A methionine exposed on a helix is the most distinctive residue of this site, offering a hydrophobic foothold amid glutamines, glutamates and arginines. The target is a DUF4398 domain-containing protein from Gammaproteobacteria, possibly represented here by one domain, and the binder is an antibody Fv. All structures are modelled, so every effect on binding is a prediction rather than a measurement.

Target sequence: MSDARQAIRSAEAVGALQRSPQTLMEAQHLLREAQTHLESGAYEDARQYALDARRQAIKAREMALRKNNTFDSNQTP

Starting Fv: VH: QVQLVQSGAEVKKPGASVKVSCKAFGYTFTSHFIHWVRQAPGQGLEWVGWIDPNNGNTNYAQKFQGRVTMTRDTSISTAYMELSRLRSDDTAVYYCARFLSFEWDQDIWGQGTMVTVSS VL: DIQMTQSPSSVSASVGDRVTIACRASESISGLLNWYQQRPGKAPQLLIYAAKNLLSGVPSRFSGSGSGTDFTLTINSLQPEDFATYYCQQFKSEPWTFGGGTKLEIK

Numbering runs sequentially along each chain and follows no antibody scheme. Binder residues are marked VH or VL, and unmarked residues belong to the target. Each mutant is built on the current lead, initially the starting Fv.

## Mutant 1: VH F102Q/W104Q, VL Y49E

VH Phe102 in CDR-H3 rests against Gln28, VH Trp104 has no steady target contact, and framework residue VL Tyr49 hydrogen-bonds to Arg32. The sequence containing these substitutions is predicted to bind far more loosely. No reliable pose emerges. Losing so much aromatic surface may be responsible, but the individual effects cannot be separated.

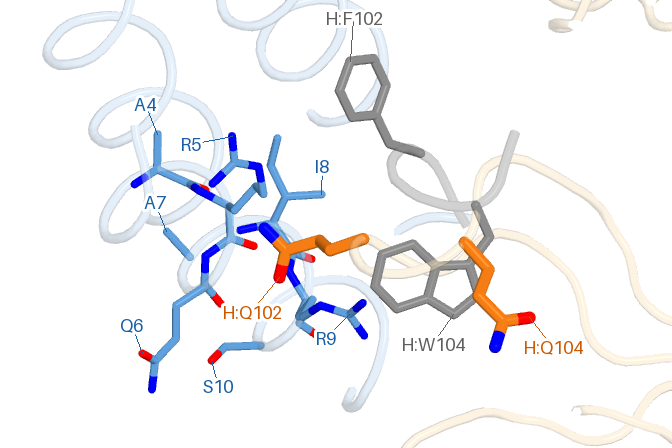
VH F102Q/W104Q laid onto the earlier pose near Arg5, Ile8 and Arg9, with old side chains gray, new ones orange and target residues blue. Only one of the repeated predictions is pictured each time, with dashes for its possible hydrogen bonds; some don't hold up in repeat predictions, and the text doesn't count them.

## Mutant 2: VH L100F/F102L, VL G31Y

VH Leu100 grazes Glu12, Leu17 and Gln28, VH Phe102 lies against Gln28, and VL Gly31 in CDR-L1 makes no lasting contact. Upon substitution, the complex is expected to form more readily, and this mutant becomes the current lead.

VH Phe100 meets Leu17, and VL Tyr31 covers Met25. VH Leu102 nestles among Ile8, Glu12, Leu24, Met25 and Gln28, with its backbone hydrogen-bonded to Glu12. Broader hydrophobic packing plausibly outweighs a new approach of VH Glu103 to the like-charged Glu12, although no single substitution can claim the gain.

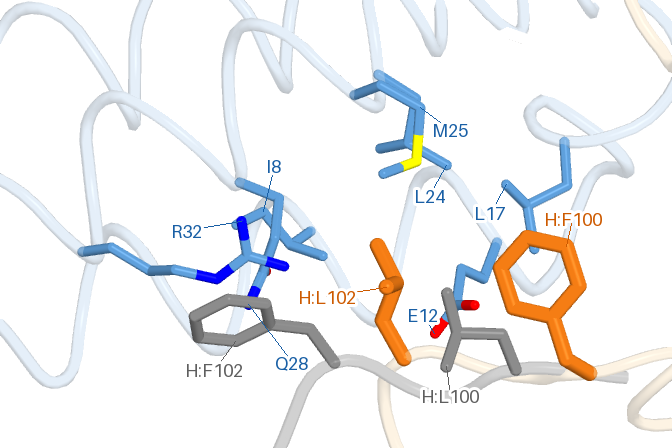
VH L100F/F102L with Ile8, Glu12, Leu17, Leu24, Met25 and Gln28.

## Mutant 3: VH F33D/N57S/T58L

VH Phe33 in CDR-H1 covers Val14, Gly15 and Gln18. In CDR-H2, VH Asn57 brushes Asn68 and Gln75, while VH Thr58 hydrogen-bonds to the Asn74 backbone. Against the current lead, this combination loses heavily on predicted binding. The Fv cannot be placed with confidence. Putting a charge where a ring had packed is one possible cause.

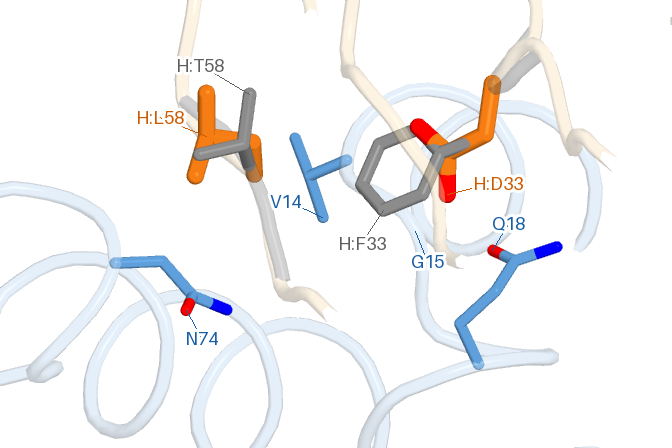
VH F33D/T58L laid onto the earlier pose, with Val14, Gly15, Gln18 and Asn74.

## Mutant 4: VH F33Y, VL Y31N/F91Y

VH Phe33 contacts Val14, Gly15 and Gln18, VL Tyr31 contacts Met25, and VL Phe91 in CDR-L3 lies on Pro21 and Met25. The variant is expected to bind far less tightly than the current lead. Its pose is uncertain. The added hydroxyls may suit close packing poorly, or Met25 may lose useful cover.

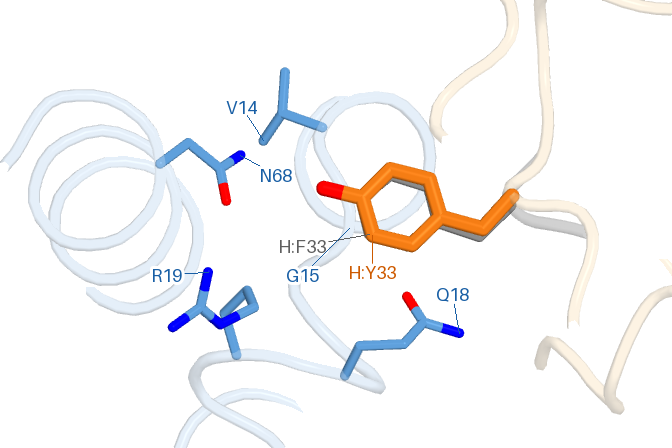
VH F33Y laid onto the earlier pose, with Val14, Gly15, Gln18 and Arg19.

## Mutant 5: VL L32F

VL Leu32 in CDR-L1 sits against Pro21, Gln22 and Met25. After VL L32F, the binder is predicted to bind much more loosely. Phenylalanine touches the same residues, so the contacts do not explain the loss. The larger, rigid ring may simply fit the helix surface less well.

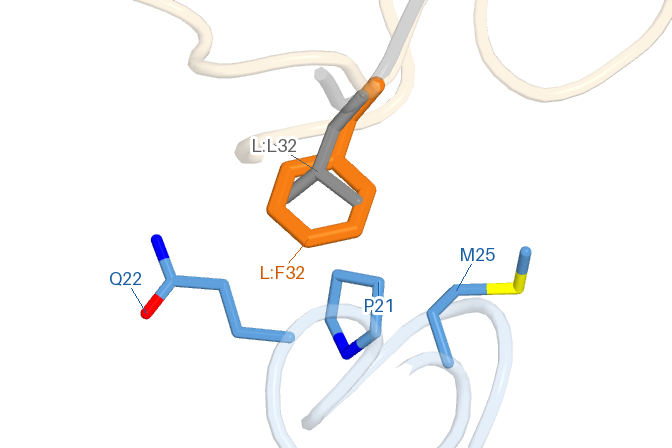
VL L32F beside Pro21, Gln22 and Met25.

## Mutant 6: VH E103N, VL L32N

VH Glu103 forms a salt bridge with Arg9 and a backbone hydrogen bond to Glu12, while VL Leu32 meets Pro21, Gln22 and Met25. This variant is modelled as a far weaker binder than the current lead. It has no dependable pose. Any relief of repulsion near Glu12 is presumably outweighed by losing the salt bridge, the leucine packing or both.

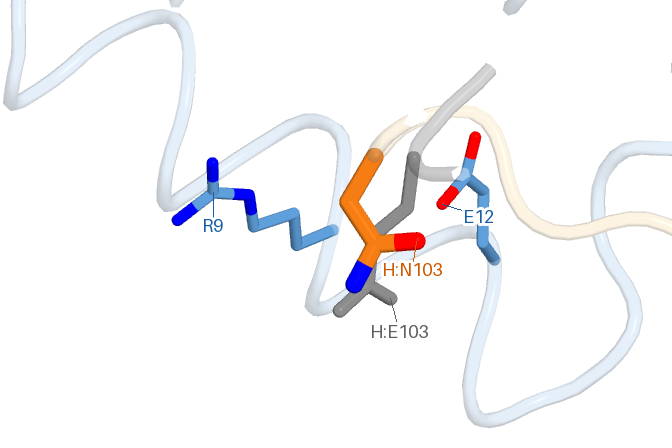
VH E103N with Arg9 and Glu12.

## Mutant 7: VH N57L/F100L

VH Asn57 only skims Asn68 and Gln75, and VH Phe100, which reverts here to its starting identity, leans on Leu17. The sequence containing this pair is predicted to bind more tightly and becomes the current lead. VH Leu57 packs against Asn68 and Ser73, while VH Leu100 keeps the Leu17 contact. The added CDR-H2 packing may help, though neither substitution is tested alone.

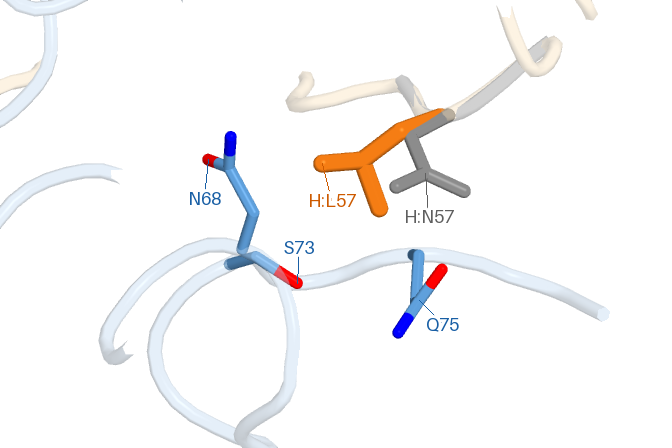
VH N57L with Asn68, Ser73 and Gln75.

## Mutant 8: VL F91R

VL Phe91 presses against Pro21 and Met25. Upon VL F91R, the complex is expected to form far less readily. No convincing pose is found, probably because this nonpolar patch offers nothing to compensate a buried positive charge.

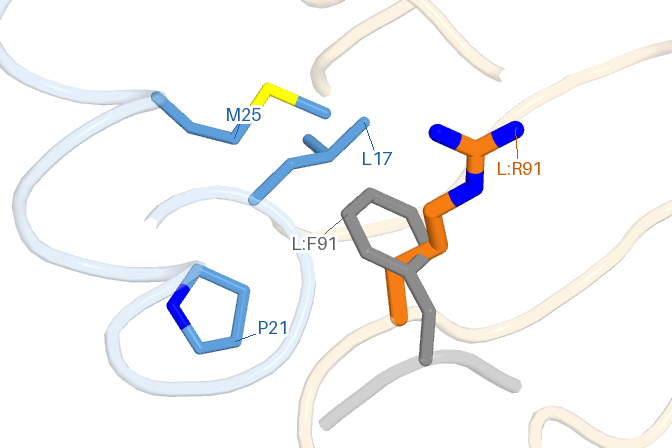
VL F91R with Leu17, Pro21 and Met25.

## Mutant 9: VH L57D

VH Leu57 lies against Asn68 and Ser73. Against the current lead, VH L57D wins on predicted binding and is carried forward.

VH Asp57 forms a salt bridge with Arg19, as does the nearby VH Asp52, while VH Trp50 stops packing on that arginine. Hydrogen bonds also appear from VH His32 to Glu12 and from VL Tyr49 to Gln28. Surrounding Arg19 with carboxylates seems more valuable than resting a leucine on polar residues.

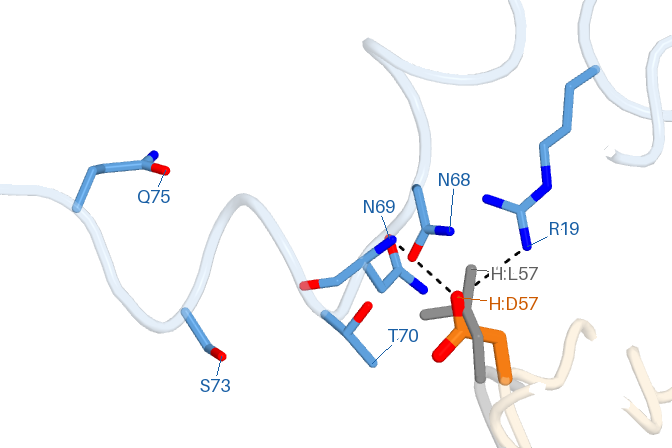
VH L57D with Arg19, Asn68 and Ser73.

## Mutant 10: VH L100H/S101Y

VH Leu100 lightly touches Glu12, Leu17 and Met25, and VH Ser101 hydrogen-bonds to Glu12. The variant is expected to bind much less tightly than the current lead. VH His100 now bonds to Glu12 and VH Tyr101 reaches Leu17 and Met25, but VH Leu102 loses Leu24 and its backbone bond to Glu12. The bridge from VH Asp52 to Arg19 also disappears. The bulkier pair may unseat CDR-H3.

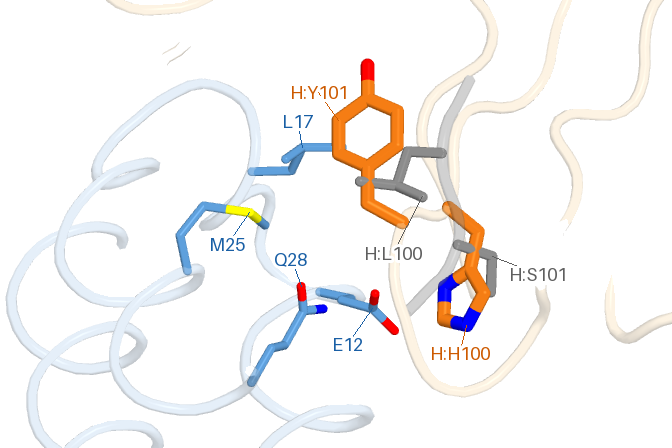
VH L100H/S101Y, with the old binder laid onto the new pose near Glu12, Leu17, Met25 and Gln28.

## Mutant 11: VH F33L

VH Phe33 now spans Gly15, Gln18 and Arg19. After VH F33L, predicted binding is far looser. Leucine retains only Gln18, and the hydrogen bonds from VH His32 to Glu12 and VH His35 to Gln18 vanish. The flat ring probably both covers the glycine and holds its neighbours in position.

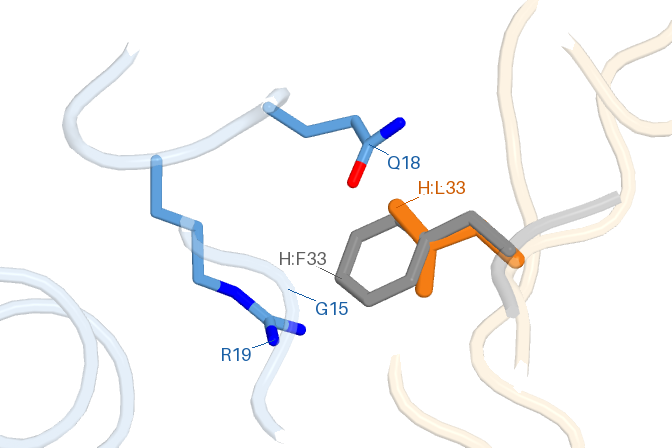
VH F33L with Gly15, Gln18 and Arg19.

## Mutant 12: VL Y49L

VL Tyr49 lies on Met25 and hydrogen-bonds to Gln28 and Arg32. The VL Y49L variant is computed to be a much weaker binder than the current lead. Leucine keeps the Met25 contact but has no hydroxyl for the polar partners, a likely source of the loss. The VH salt bridges to Arg19 also break, suggesting a wider shift.

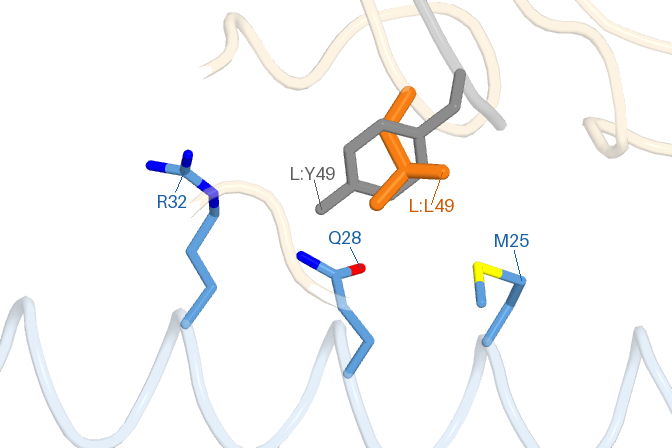
VL Y49L with Met25, Gln28 and Arg32.

## Mutant 13: VH S101H/E103Y, VL Y31R

VH Ser101 and the VH Glu103 backbone bond to Glu12, and VH Glu103 also rests on Arg9. VL Tyr31 covers Met25 and bonds to the Glu26 backbone. The sequence containing these substitutions is predicted to bind far more loosely. The pose is unresolved, perhaps because the Glu12 and Met25 regions are disturbed together.

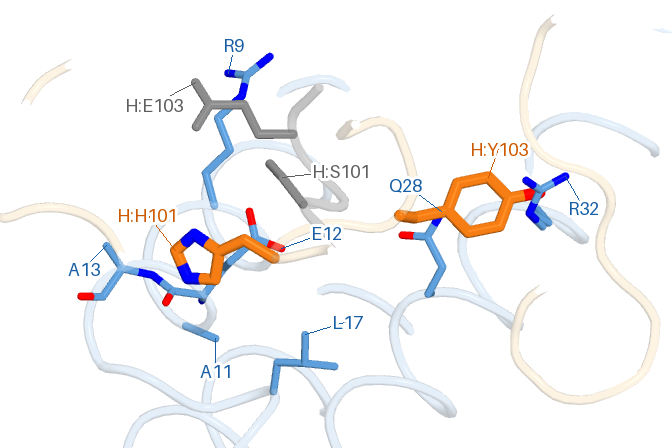
VH S101H/E103Y laid onto the earlier pose, with Arg9, Glu12, Leu17 and Gln28.

## Mutant 14: VL F91L

In the current lead, VL Phe91 contacts Leu17, Pro21 and Met25. Upon VL F91L, the complex is expected to form much less readily. No trustworthy pose results. Since leucine fares poorly as well as arginine, the patch seems to require the ring's size and shape in addition to hydrophobicity.

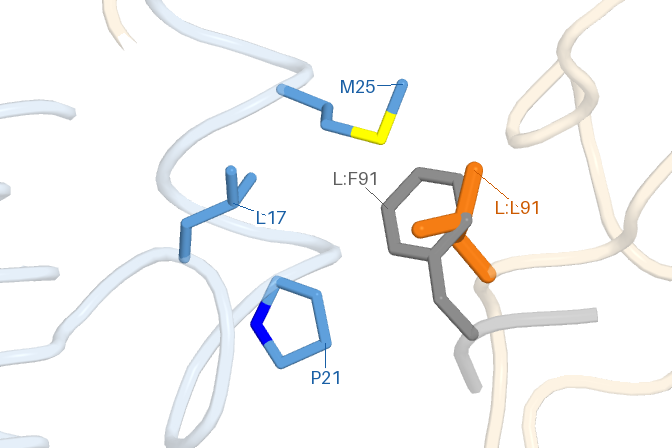
VL F91L with Leu17, Pro21 and Met25.

## Mutant 15: VH S31R

VH Ser31 in CDR-H1 makes only glancing contact with Glu12 and Ala13. VH S31R roughly ties on predicted binding with the current lead, which is retained. Arginine merely brushes Arg9, Glu12 and Ala13, consistent with a tolerant position at the rim. Elsewhere, VH His32 loses Glu12 while VH Leu100 gains packing on Leu17.

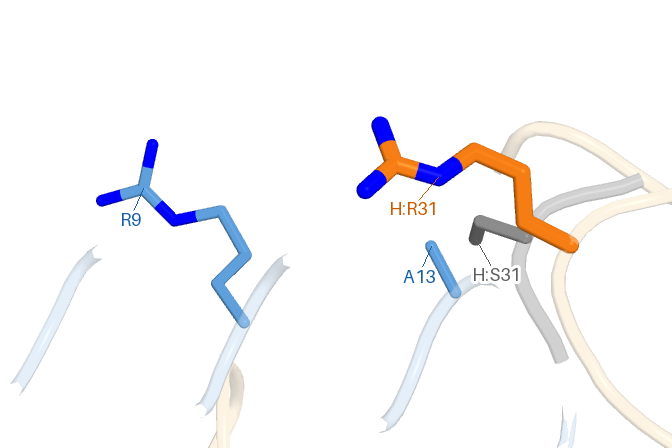
VH S31R with Arg9 and Ala13.

## Mutant 16: VH L102F, VL F91L

VH Leu102 sits among Ile8, Leu24, Met25 and Gln28, and VL Phe91 covers Leu17, Pro21 and Met25. The variant is expected to bind far less tightly than the current lead. VH Phe102 exchanges Met25 for Leu17, while VL Leu91 hardly reaches Pro21 and Met25. VL F91L is already costly alone, and a ring on the other chain apparently cannot make up for it.

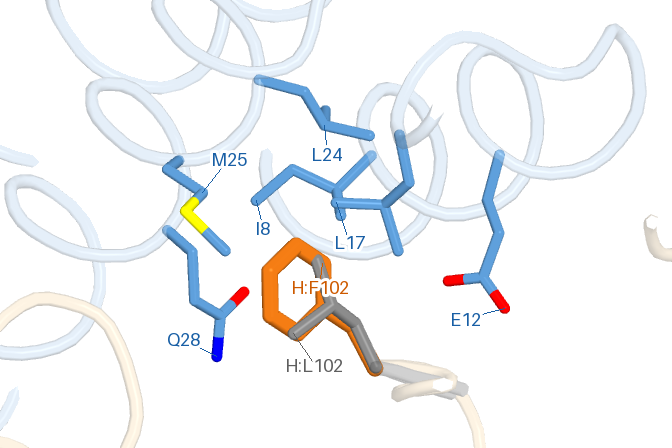
VH L102F with Ile8, Glu12, Leu17, Leu24, Met25 and Gln28.

## Mutant 17: VH L102Y, VL L54H/W96N

VH Leu102 contacts Ile8, Leu24, Met25 and Gln28. VL Leu54 in CDR-L2 has no stable target partner, and VL Trp96 in CDR-L3 lies against Leu17 and Gln18. After these substitutions, the binder is predicted to bind much more loosely. It adopts no clear pose. Crowding by the tyrosine and loss of the tryptophan surface are both plausible causes.

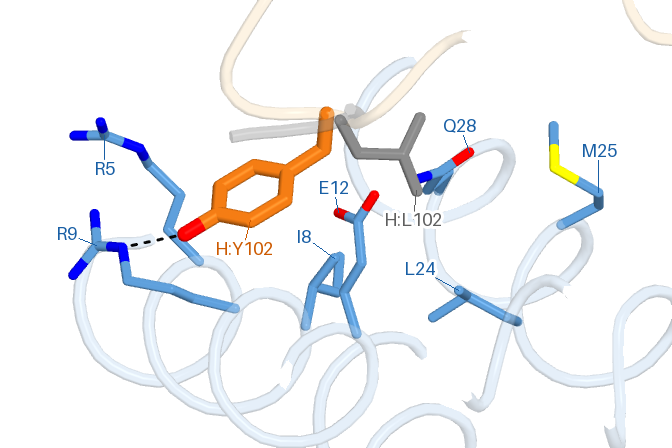
VH L102Y with Ile8, Glu12, Leu24, Met25 and Gln28.

## What the target wants from a binder

The best design is mutant 9, which differs from the start by VH N57D/F102L and VL G31Y and is predicted to bind far more tightly.

Final Fv: VH: QVQLVQSGAEVKKPGASVKVSCKAFGYTFTSHFIHWVRQAPGQGLEWVGWIDPNNGDTNYAQKFQGRVTMTRDTSISTAYMELSRLRSDDTAVYYCARFLSLEWDQDIWGQGTMVTVSS VL: DIQMTQSPSSVSASVGDRVTIACRASESISYLLNWYQQRPGKAPQLLIYAAKNLLSGVPSRFSGSGSGTDFTLTINSLQPEDFATYYCQQFKSEPWTFGGGTKLEIK

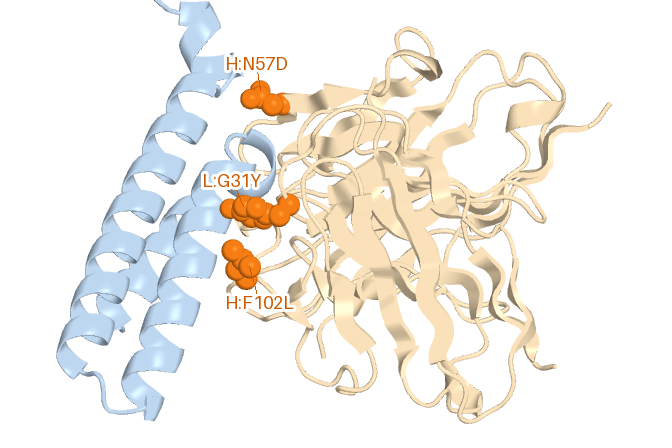
The whole final complex, with the target pale blue, the binder pale orange and side chains that differ from the start as orange spheres.

The predictions favor closely fitted hydrophobic side chains around Met25: leucine at VH 102 reaching toward Ile8 and Leu24, phenylalanine at VL 91 over Leu17 and Pro21, leucine at VL 32 and tyrosine at VL 31. Support for VH Leu102 and VL Tyr31 comes only from combined substitutions. Over Gly15 and Gln18, they favor phenylalanine at VH 33, with VL Trp96 packing nearby.

Around this core, the models prefer matched polar partners. Aspartates at VH 52 and VH 57 engage Arg19, and tyrosine at VL 49 bonds to Gln28 and Arg32. Glu12 is held by VH His32, the small VH Ser101 and the CDR-H3 backbone.

The predictions argue against leucine in place of the rings at VH 33, VL 49 or VL 91, against a positive charge at VL 91, and against added bulk at VL 32. Large side chains at VH 101 also look unfavorable, though they appear only alongside other substitutions.